Shaping an antibody against a PemK/MazF family toxin

An arginine sat on a loop of the target, its long, positively charged side chain met by an antibody's glutamate and aromatic rings. The target was a PemK/MazF family toxin from a type II toxin-antitoxin system in Sphingomonadales, and the binder was an antibody Fv. Every structure and binding outcome described here was computed, not measured.

Target sequence: MKRGDLILVREPNTPAGKPRPYVVVQRDSALDAPIRVTGCPLTSHLRGAEGQRPFVAPTAANGLRLPSEVQVDLIYTHPVERIDGVIGSLDVATMQAIDIALRRWLAL

Starting design: VH: QVQLQQWGAGLLKPSETLSLTCAVYGGSLDGYFWSWIRQPPGKGLEWIGEITESGKTNYNPSLKSRVTMSVDTSKNQFSLKVSSVTAADTAVYFCARGNFFTGSMDVWGKGTTVTVSS VL: QSVLTQPPSASGTPGQRVSISCSGSSSNIGTNAVWWYQQLPGTAPKLLIVSDKYRPSGVPDRFSGSKSGTSASLAISGLRSEDEADYYCAAWDSSLKAVVFGTGTKVTVL

The two are predicted to dock like this:
Amino acid sequence: MKRGDLILVREPNTPAGKPRPYVVVQRDSALDAPIRVTGCPLTSHLRGAEGQRPFVAPTAANGLRLPSEVQVDLIYTHPVERIDGVIGSLDVATMQAIDIALRRWLAL
Amino acid sequence: QVQLQQWGAGLLKPSETLSLTCAVYGGSLDGYFWSWIRQPPGKGLEWIGEITESGKTNYNPSLKSRVTMSVDTSKNQFSLKVSSVTAADTAVYFCARGNFFTGSMDVWGKGTTVTVSS
Amino acid sequence: QSVLTQPPSASGTPGQRVSISCSGSSSNIGTNAVWWYQQLPGTAPKLLIVSDKYRPSGVPDRFSGSKSGTSASLAISGLRSEDEADYYCAAWDSSLKAVVFGTGTKVTVL
């Protein structure tokens, strides 16, 4: 697992923990045998909000079938037990857009 | 854990309609693709199609003219109909749960054998 | 109809490495993720590999996937008797708007 991976997470507030992809935004040095993983969820409900929700097109590398947006204003830390696995990885350009959006959201 | 239980008529005559039902236990229909896959004896897997909780369908183009899927949210079930069956429709039929974002099928029913007599 | 081609069989002795190829096209493997399914005799398929190379929770690390261009490969290292099964690749085909499966490979442990 590394920063920029897409992970499927069973969310605690839904029956049967419906799996949803999250992009890992936690630093790589904190991902060696982690007990918790910090990420932002993806949504297929596209708003087109420039700079606030980075767009992700489906690619072979990211494992998505649906176009999605990264909800950088929703930052969650999940216990590793809720992670069904890694499904893909986002490219460098998309991760750079996410980094910019996170800094903007967090006023860093 | 989510489990799928499936049932339906297993022996059909040519020209009849195949009808199968899959019930979802331990989970919601919302947020998934619900799929049917078949496997003729001694052969590989063929994807038939998928349906969402809202009733949106997507069918294999090779079968689309004969296939209808439906969902019953009150019973937490989804169903398959294949019209005008022939011996070529003889197969084990599986229902499966597909992830809404990736389409990968992570939970499968045990299969229902359907035989179309000659 | 299947549009992904696999060898019909592969074999090895316990402890060996077996590889299974999967050949597709630009409309499926070339632009979309590859999944691998294991089907033990008399059972439903089980999801083995997601997105070319990633293992779901509970799949042993001796299973590995890779992809180059329009072809994918599943490797089983440290082959065990319980690995004797049929293996199918699968992918979304953007032209057909359908899931397509490979022709299947029977793995035999000698």

Binder residues carry H: or L: for the heavy or light chain, numbered sequentially along each, and target residues have no prefix. The arginine was R65. Each step made replacements in the best design so far, called the reference, and was compared with it.

Step 1 combined H:F33D and L:V99T. The ring of H:F33 had rested against R65, which L:V99 only grazed. Introducing the pair gave a decline in predicted binding. The variant could not be placed reliably on the target, so there was no telling whether the aspartate reached the arginine.

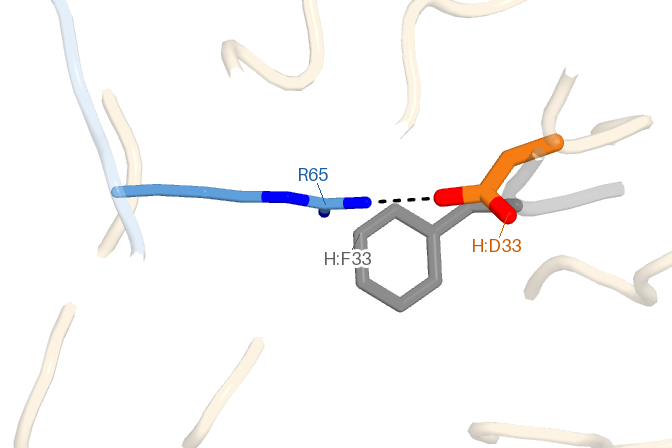
H:F33D beside target R65, with the old side chain gray, the new one orange and the target's residues blue. The close-ups each come from a single predicted structure, whose polar contacts are dashed; some don't hold up in repeat predictions, and the text doesn't count them.

Step 2 tried H:D30Q and L:W92Q. H:D30 had formed a salt bridge with K18, and L:W92 had lain against R65. For these replacements, computed binding was lower. No dependable pose emerged, though a neutral glutamine would supply neither the aspartate's charge nor the tryptophan's broad face.

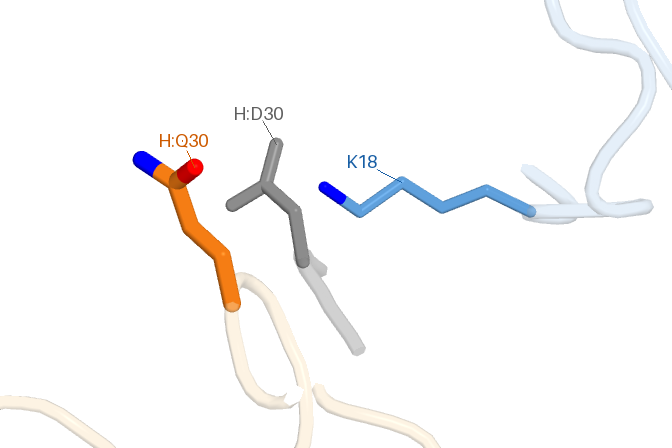
H:D30Q beside target K18.

Step 3 paired L:W92Q, again removing the ring beside R65, with H:F101Q. In CDR-H3, H:F101 had nestled among P21, L42, T43 and L64, its backbone hydrogen-bonded to that of R65. Modelling suggested poorer binding. The new contacts were uncertain, and the loss of either ring could have been responsible.

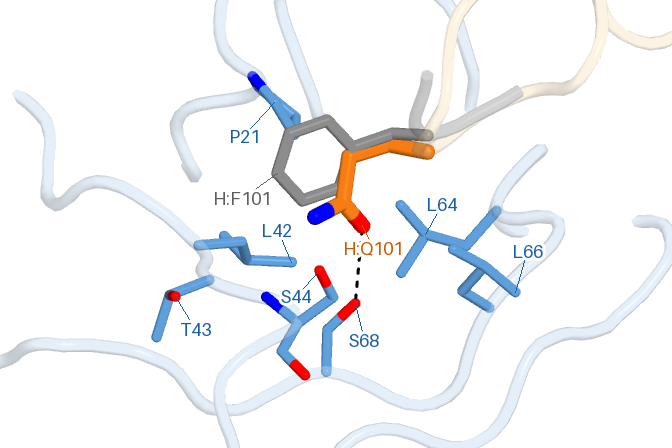
H:F101Q among target residues including P21, L42, T43 and L64.

Step 4 exchanged aromatics through L:Y54F and L:W92Y. L:Y54 had covered V86, I87 and G88, while L:W92 flanked R65. When introduced into this binder, the pair impaired predicted binding. Without a trustworthy pose, the missing hydroxyl and the smaller ring remained equally possible causes.

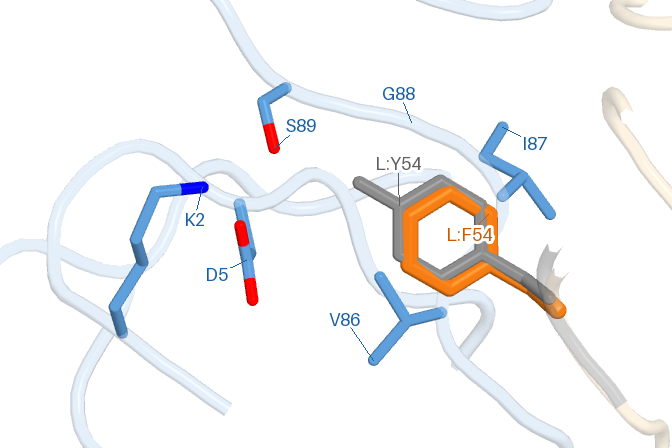
L:Y54F with target residues including V86, I87 and G88.

Step 5 brought in H:Y32R and L:S51R. H:Y32 had leaned on K18 and P19, and L:S51 had sat against I87, hydrogen-bonding to its backbone. Adding the arginines brought a decline in modelled binding, with no reliable placement. Repulsion from K18 or crowding at I87 may have contributed.

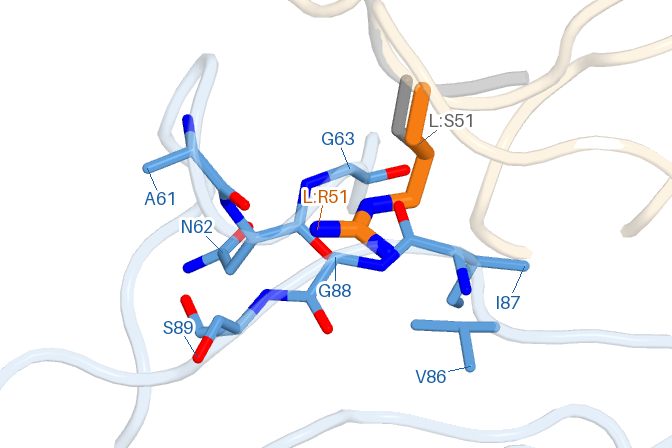
L:S51R laid onto the earlier design's pose, near target residues including G63, V86 and I87.

Step 6 made H:G31S and L:V50A. The glycine had brushed K18, and the framework valine had pressed against I87. For this pair, expected binding was lower, and the starting design remained the reference. The model settled on no clear arrangement, leaving the drop unexplained.

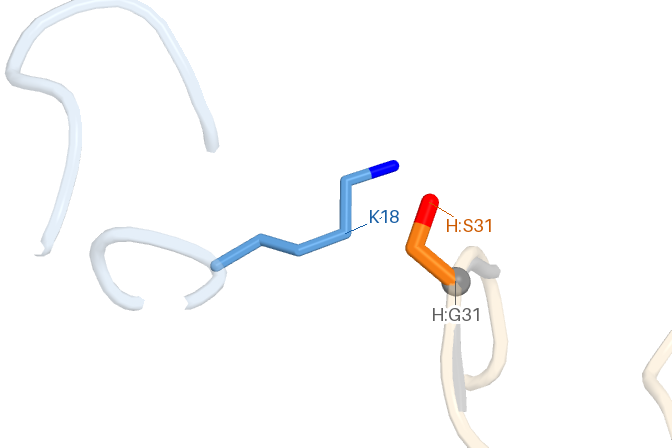
H:G31S laid onto the earlier design's pose, beside target K18.

Step 7 joined H:F33L with L:D52N. H:F33 had rested on R65, while L:D52 in CDR-L2 had only skimmed A60. The calculation suggested far better binding, and this variant became the reference.

L:N52 now hydrogen-bonded to the backbone of A60, and L:A33 settled against the same residue. Meanwhile H:L33 hardly reached R65, and the salt bridge from H:D30 to K18 was lost. Asparagine can donate a hydrogen bond to a backbone carbonyl, which a charged aspartate cannot. That may have explained the gain, but neither replacement was tested alone.

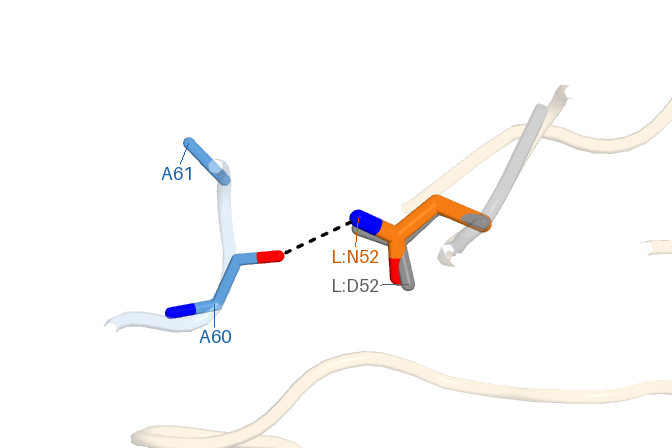
L:D52N beside target A60 and A61.

Step 8 tested H:S28D and L:N32F, whose original residues had made glancing contact with A16 and A60, respectively. Once in the binder, they improved predicted binding, and both were carried forward. H:D28 still only brushed A16, whereas L:F32 lay against P58. Aromatic rings pack well on proline, making that the likelier source of the gain, although the aspartate may have helped.

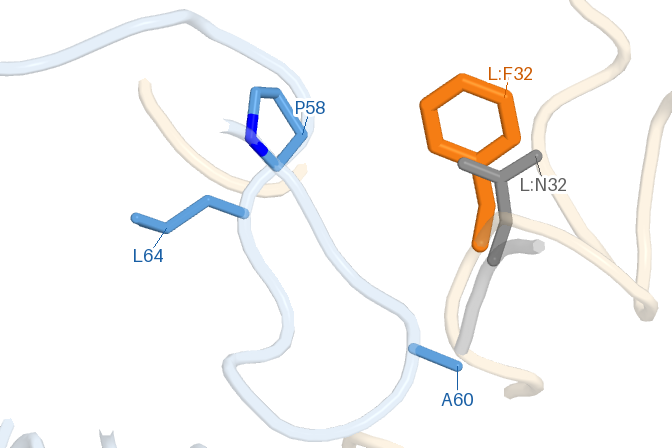
L:N32F with target P58, A60 and L64.

Step 9 was H:N99Q alone, at a CDR-H3 position that had scarcely reached L8 and P19. Introducing it gave an improvement in computed binding, and it joined the reference. H:Q99 now rested on L8, and H:F101 regained a contact with L64 seen in the starting design. The extra methylene probably let the same amide chemistry reach across a small gap.

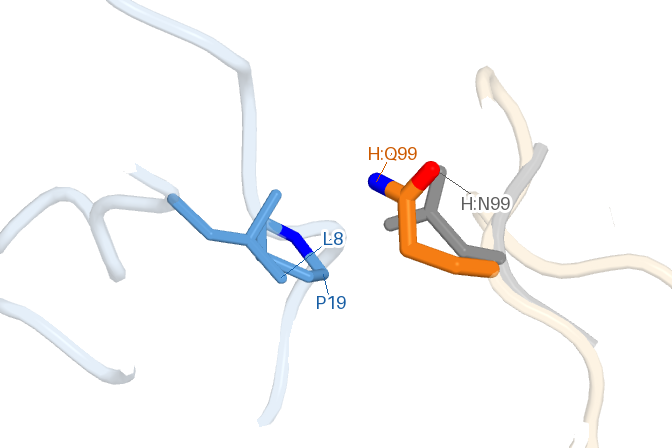
H:N99Q with target L8 and P19.

Step 10 made H:E50D, shortening the glutamate that had formed a salt bridge with R65. For this replacement, predicted binding was lower, so the glutamate stayed. The aspartate still made the bridge, and the contacts alone did not explain the result. Perhaps the longer side chain met the arginine with better geometry.

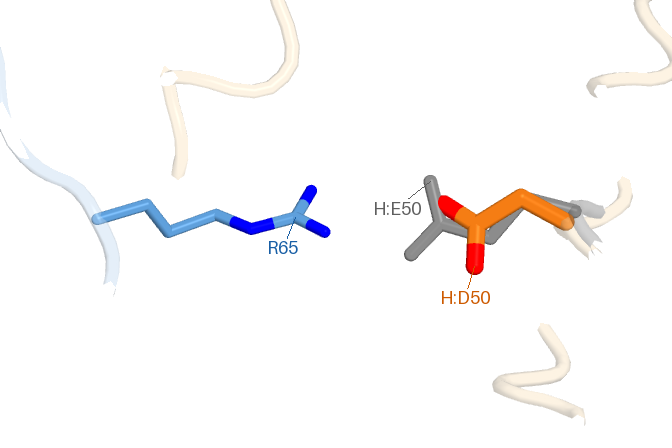
H:E50D beside target R65.

Step 11 combined H:F101Y and L:V50F. In the reference, H:F101 lay among P21, L42, T43, S44 and L64, and L:V50 touched I87. Modelling the pair suggested poorer binding, and neither was kept.

The tyrosine added hydrogen bonds to the backbones of S44 and L66 but lost L42. L:F50 still met I87, while L:F32 gained R65 and L:A33 lost A60. A hydroxyl may have suited this largely nonpolar patch poorly, or the bulkier framework residue may have shifted the fit.

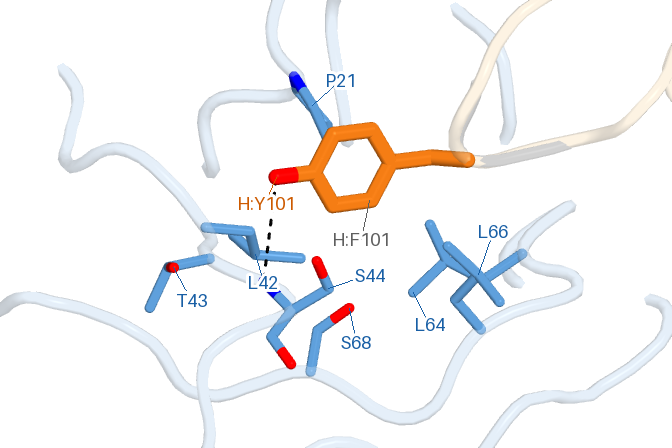
H:F101Y among target residues including P21, L42, S44 and L66.

Step 12 tried H:L33T and L:V50P, where the leucine had grazed R65 and the valine had lain on I87. Placed in this binder, they had essentially no effect on predicted binding, and the reference stood. The threonine also grazed R65, the proline held no lasting contact, and L:A33 lost A60. In possible compensation, H:T102 met I87, L:F32 met R65, and the backbone of H:F100 hydrogen-bonded to R65.

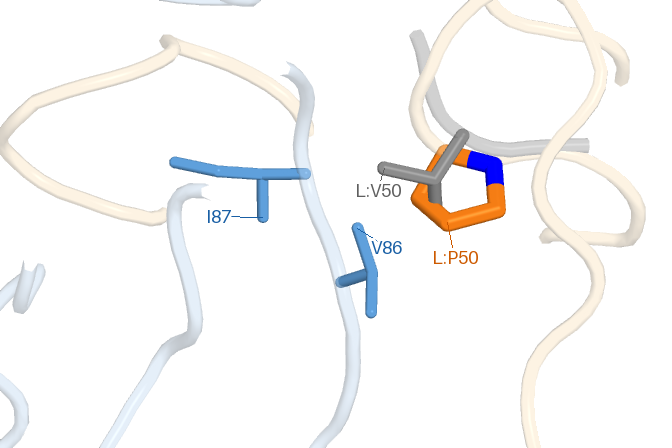
L:V50P with target V86 and I87.

Step 13 made H:S104Q in CDR-H3, where the serine had had no consistent contact with the target. Putting in the glutamine produced an improvement in modelled binding, and it was retained. H:Q104 reached L8 and I87, but only lightly. It may have filled space at the edge of the interface, though such faint contacts explained little.

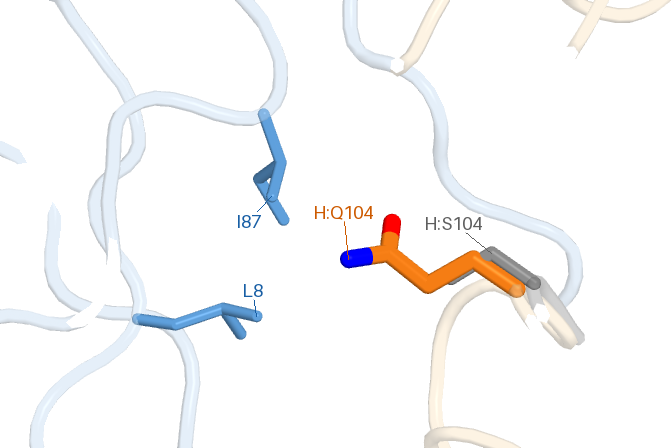
H:S104Q with target L8 and I87.

Step 14 tested H:F101Q by itself. The phenylalanine had contacted P21, L42, T43, S44 and L64, with backbone hydrogen bonds to R65 and L66. For this replacement, computed binding was far lower, and the reference was unchanged. The glutamine kept only the packing against P21 and the backbone bond to R65. A flexible, polar side chain apparently could not stand in for a ring seated among proline and leucines.

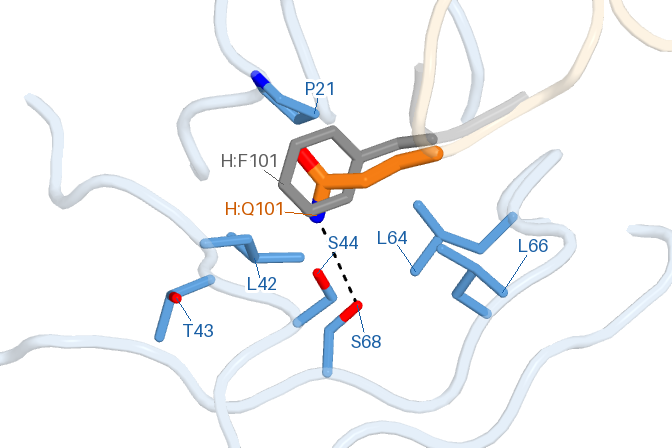
H:F101Q among target residues including P21, L42, S44 and L64.

Step 15 paired H:D30E with H:G31H. H:D30 had by then recovered its salt bridge with K18, which H:G31 lightly touched. The prediction suggested roughly unchanged binding, and neither was adopted. H:E30 made no stable contact, and H:H31 lay against K18 while H:Y32 lost touch with it. The histidine's packing may have offset those losses.

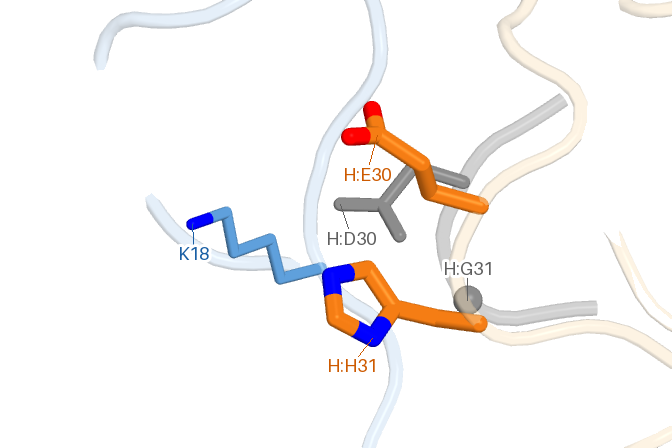
H:G31H and H:D30E beside target K18.

The best design overall was the reference from step 13, with predicted binding far better than the start and a confidently modelled interface. It carried H:S28D, H:F33L, H:N99Q, H:S104Q, L:N32F and L:D52N.

Final design: VH: QVQLQQWGAGLLKPSETLSLTCAVYGGDLDGYLWSWIRQPPGKGLEWIGEITESGKTNYNPSLKSRVTMSVDTSKNQFSLKVSSVTAADTAVYFCARGQFFTGQMDVWGKGTTVTVSS VL: QSVLTQPPSASGTPGQRVSISCSGSSSNIGTFAVWWYQQLPGTAPKLLIVSNKYRPSGVPDRFSGSKSGTSASLAISGLRSEDEADYYCAAWDSSLKAVVFGTGTKVTVL

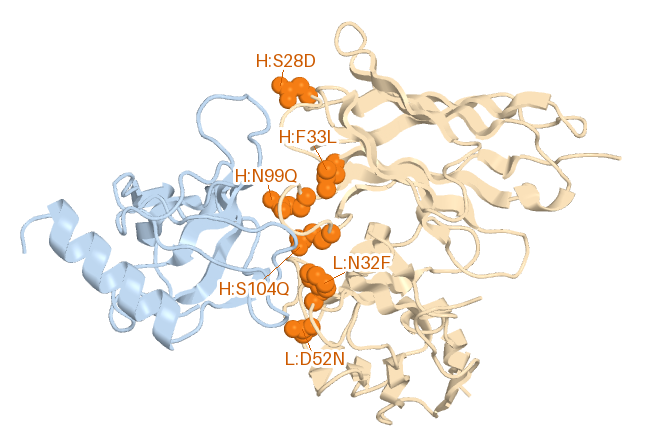
The whole final complex, with the target pale blue, the binder pale orange and side chains that differ from the start as orange spheres.

For this target, the predictions most clearly favored a phenylalanine at H:101, seated among P21, L42 and L64 with its backbone bonded to R65 and L66. They preferred glutamate to aspartate at H:50 opposite R65, and glutamines at H:99 and H:104 long enough to reach L8. On the less direct evidence of paired replacements, they favored a neutral hydrogen-bond donor at L:52 for the A60 backbone and an aromatic at L:32 for P58. The best design also kept L:W92 on R65, H:Y32 on K18 and P19, and L:S51 and L:Y54 along I87.

The changes to avoid were glutamine at H:101 and a shorter acid at H:50. Every pair that replaced L:W92 also lowered predicted binding, as did the arginines at H:32 and L:51. Positions H:30, H:31, H:33 and L:50 tolerated some paired replacements but not others, so the predictions supported only cautious variation there.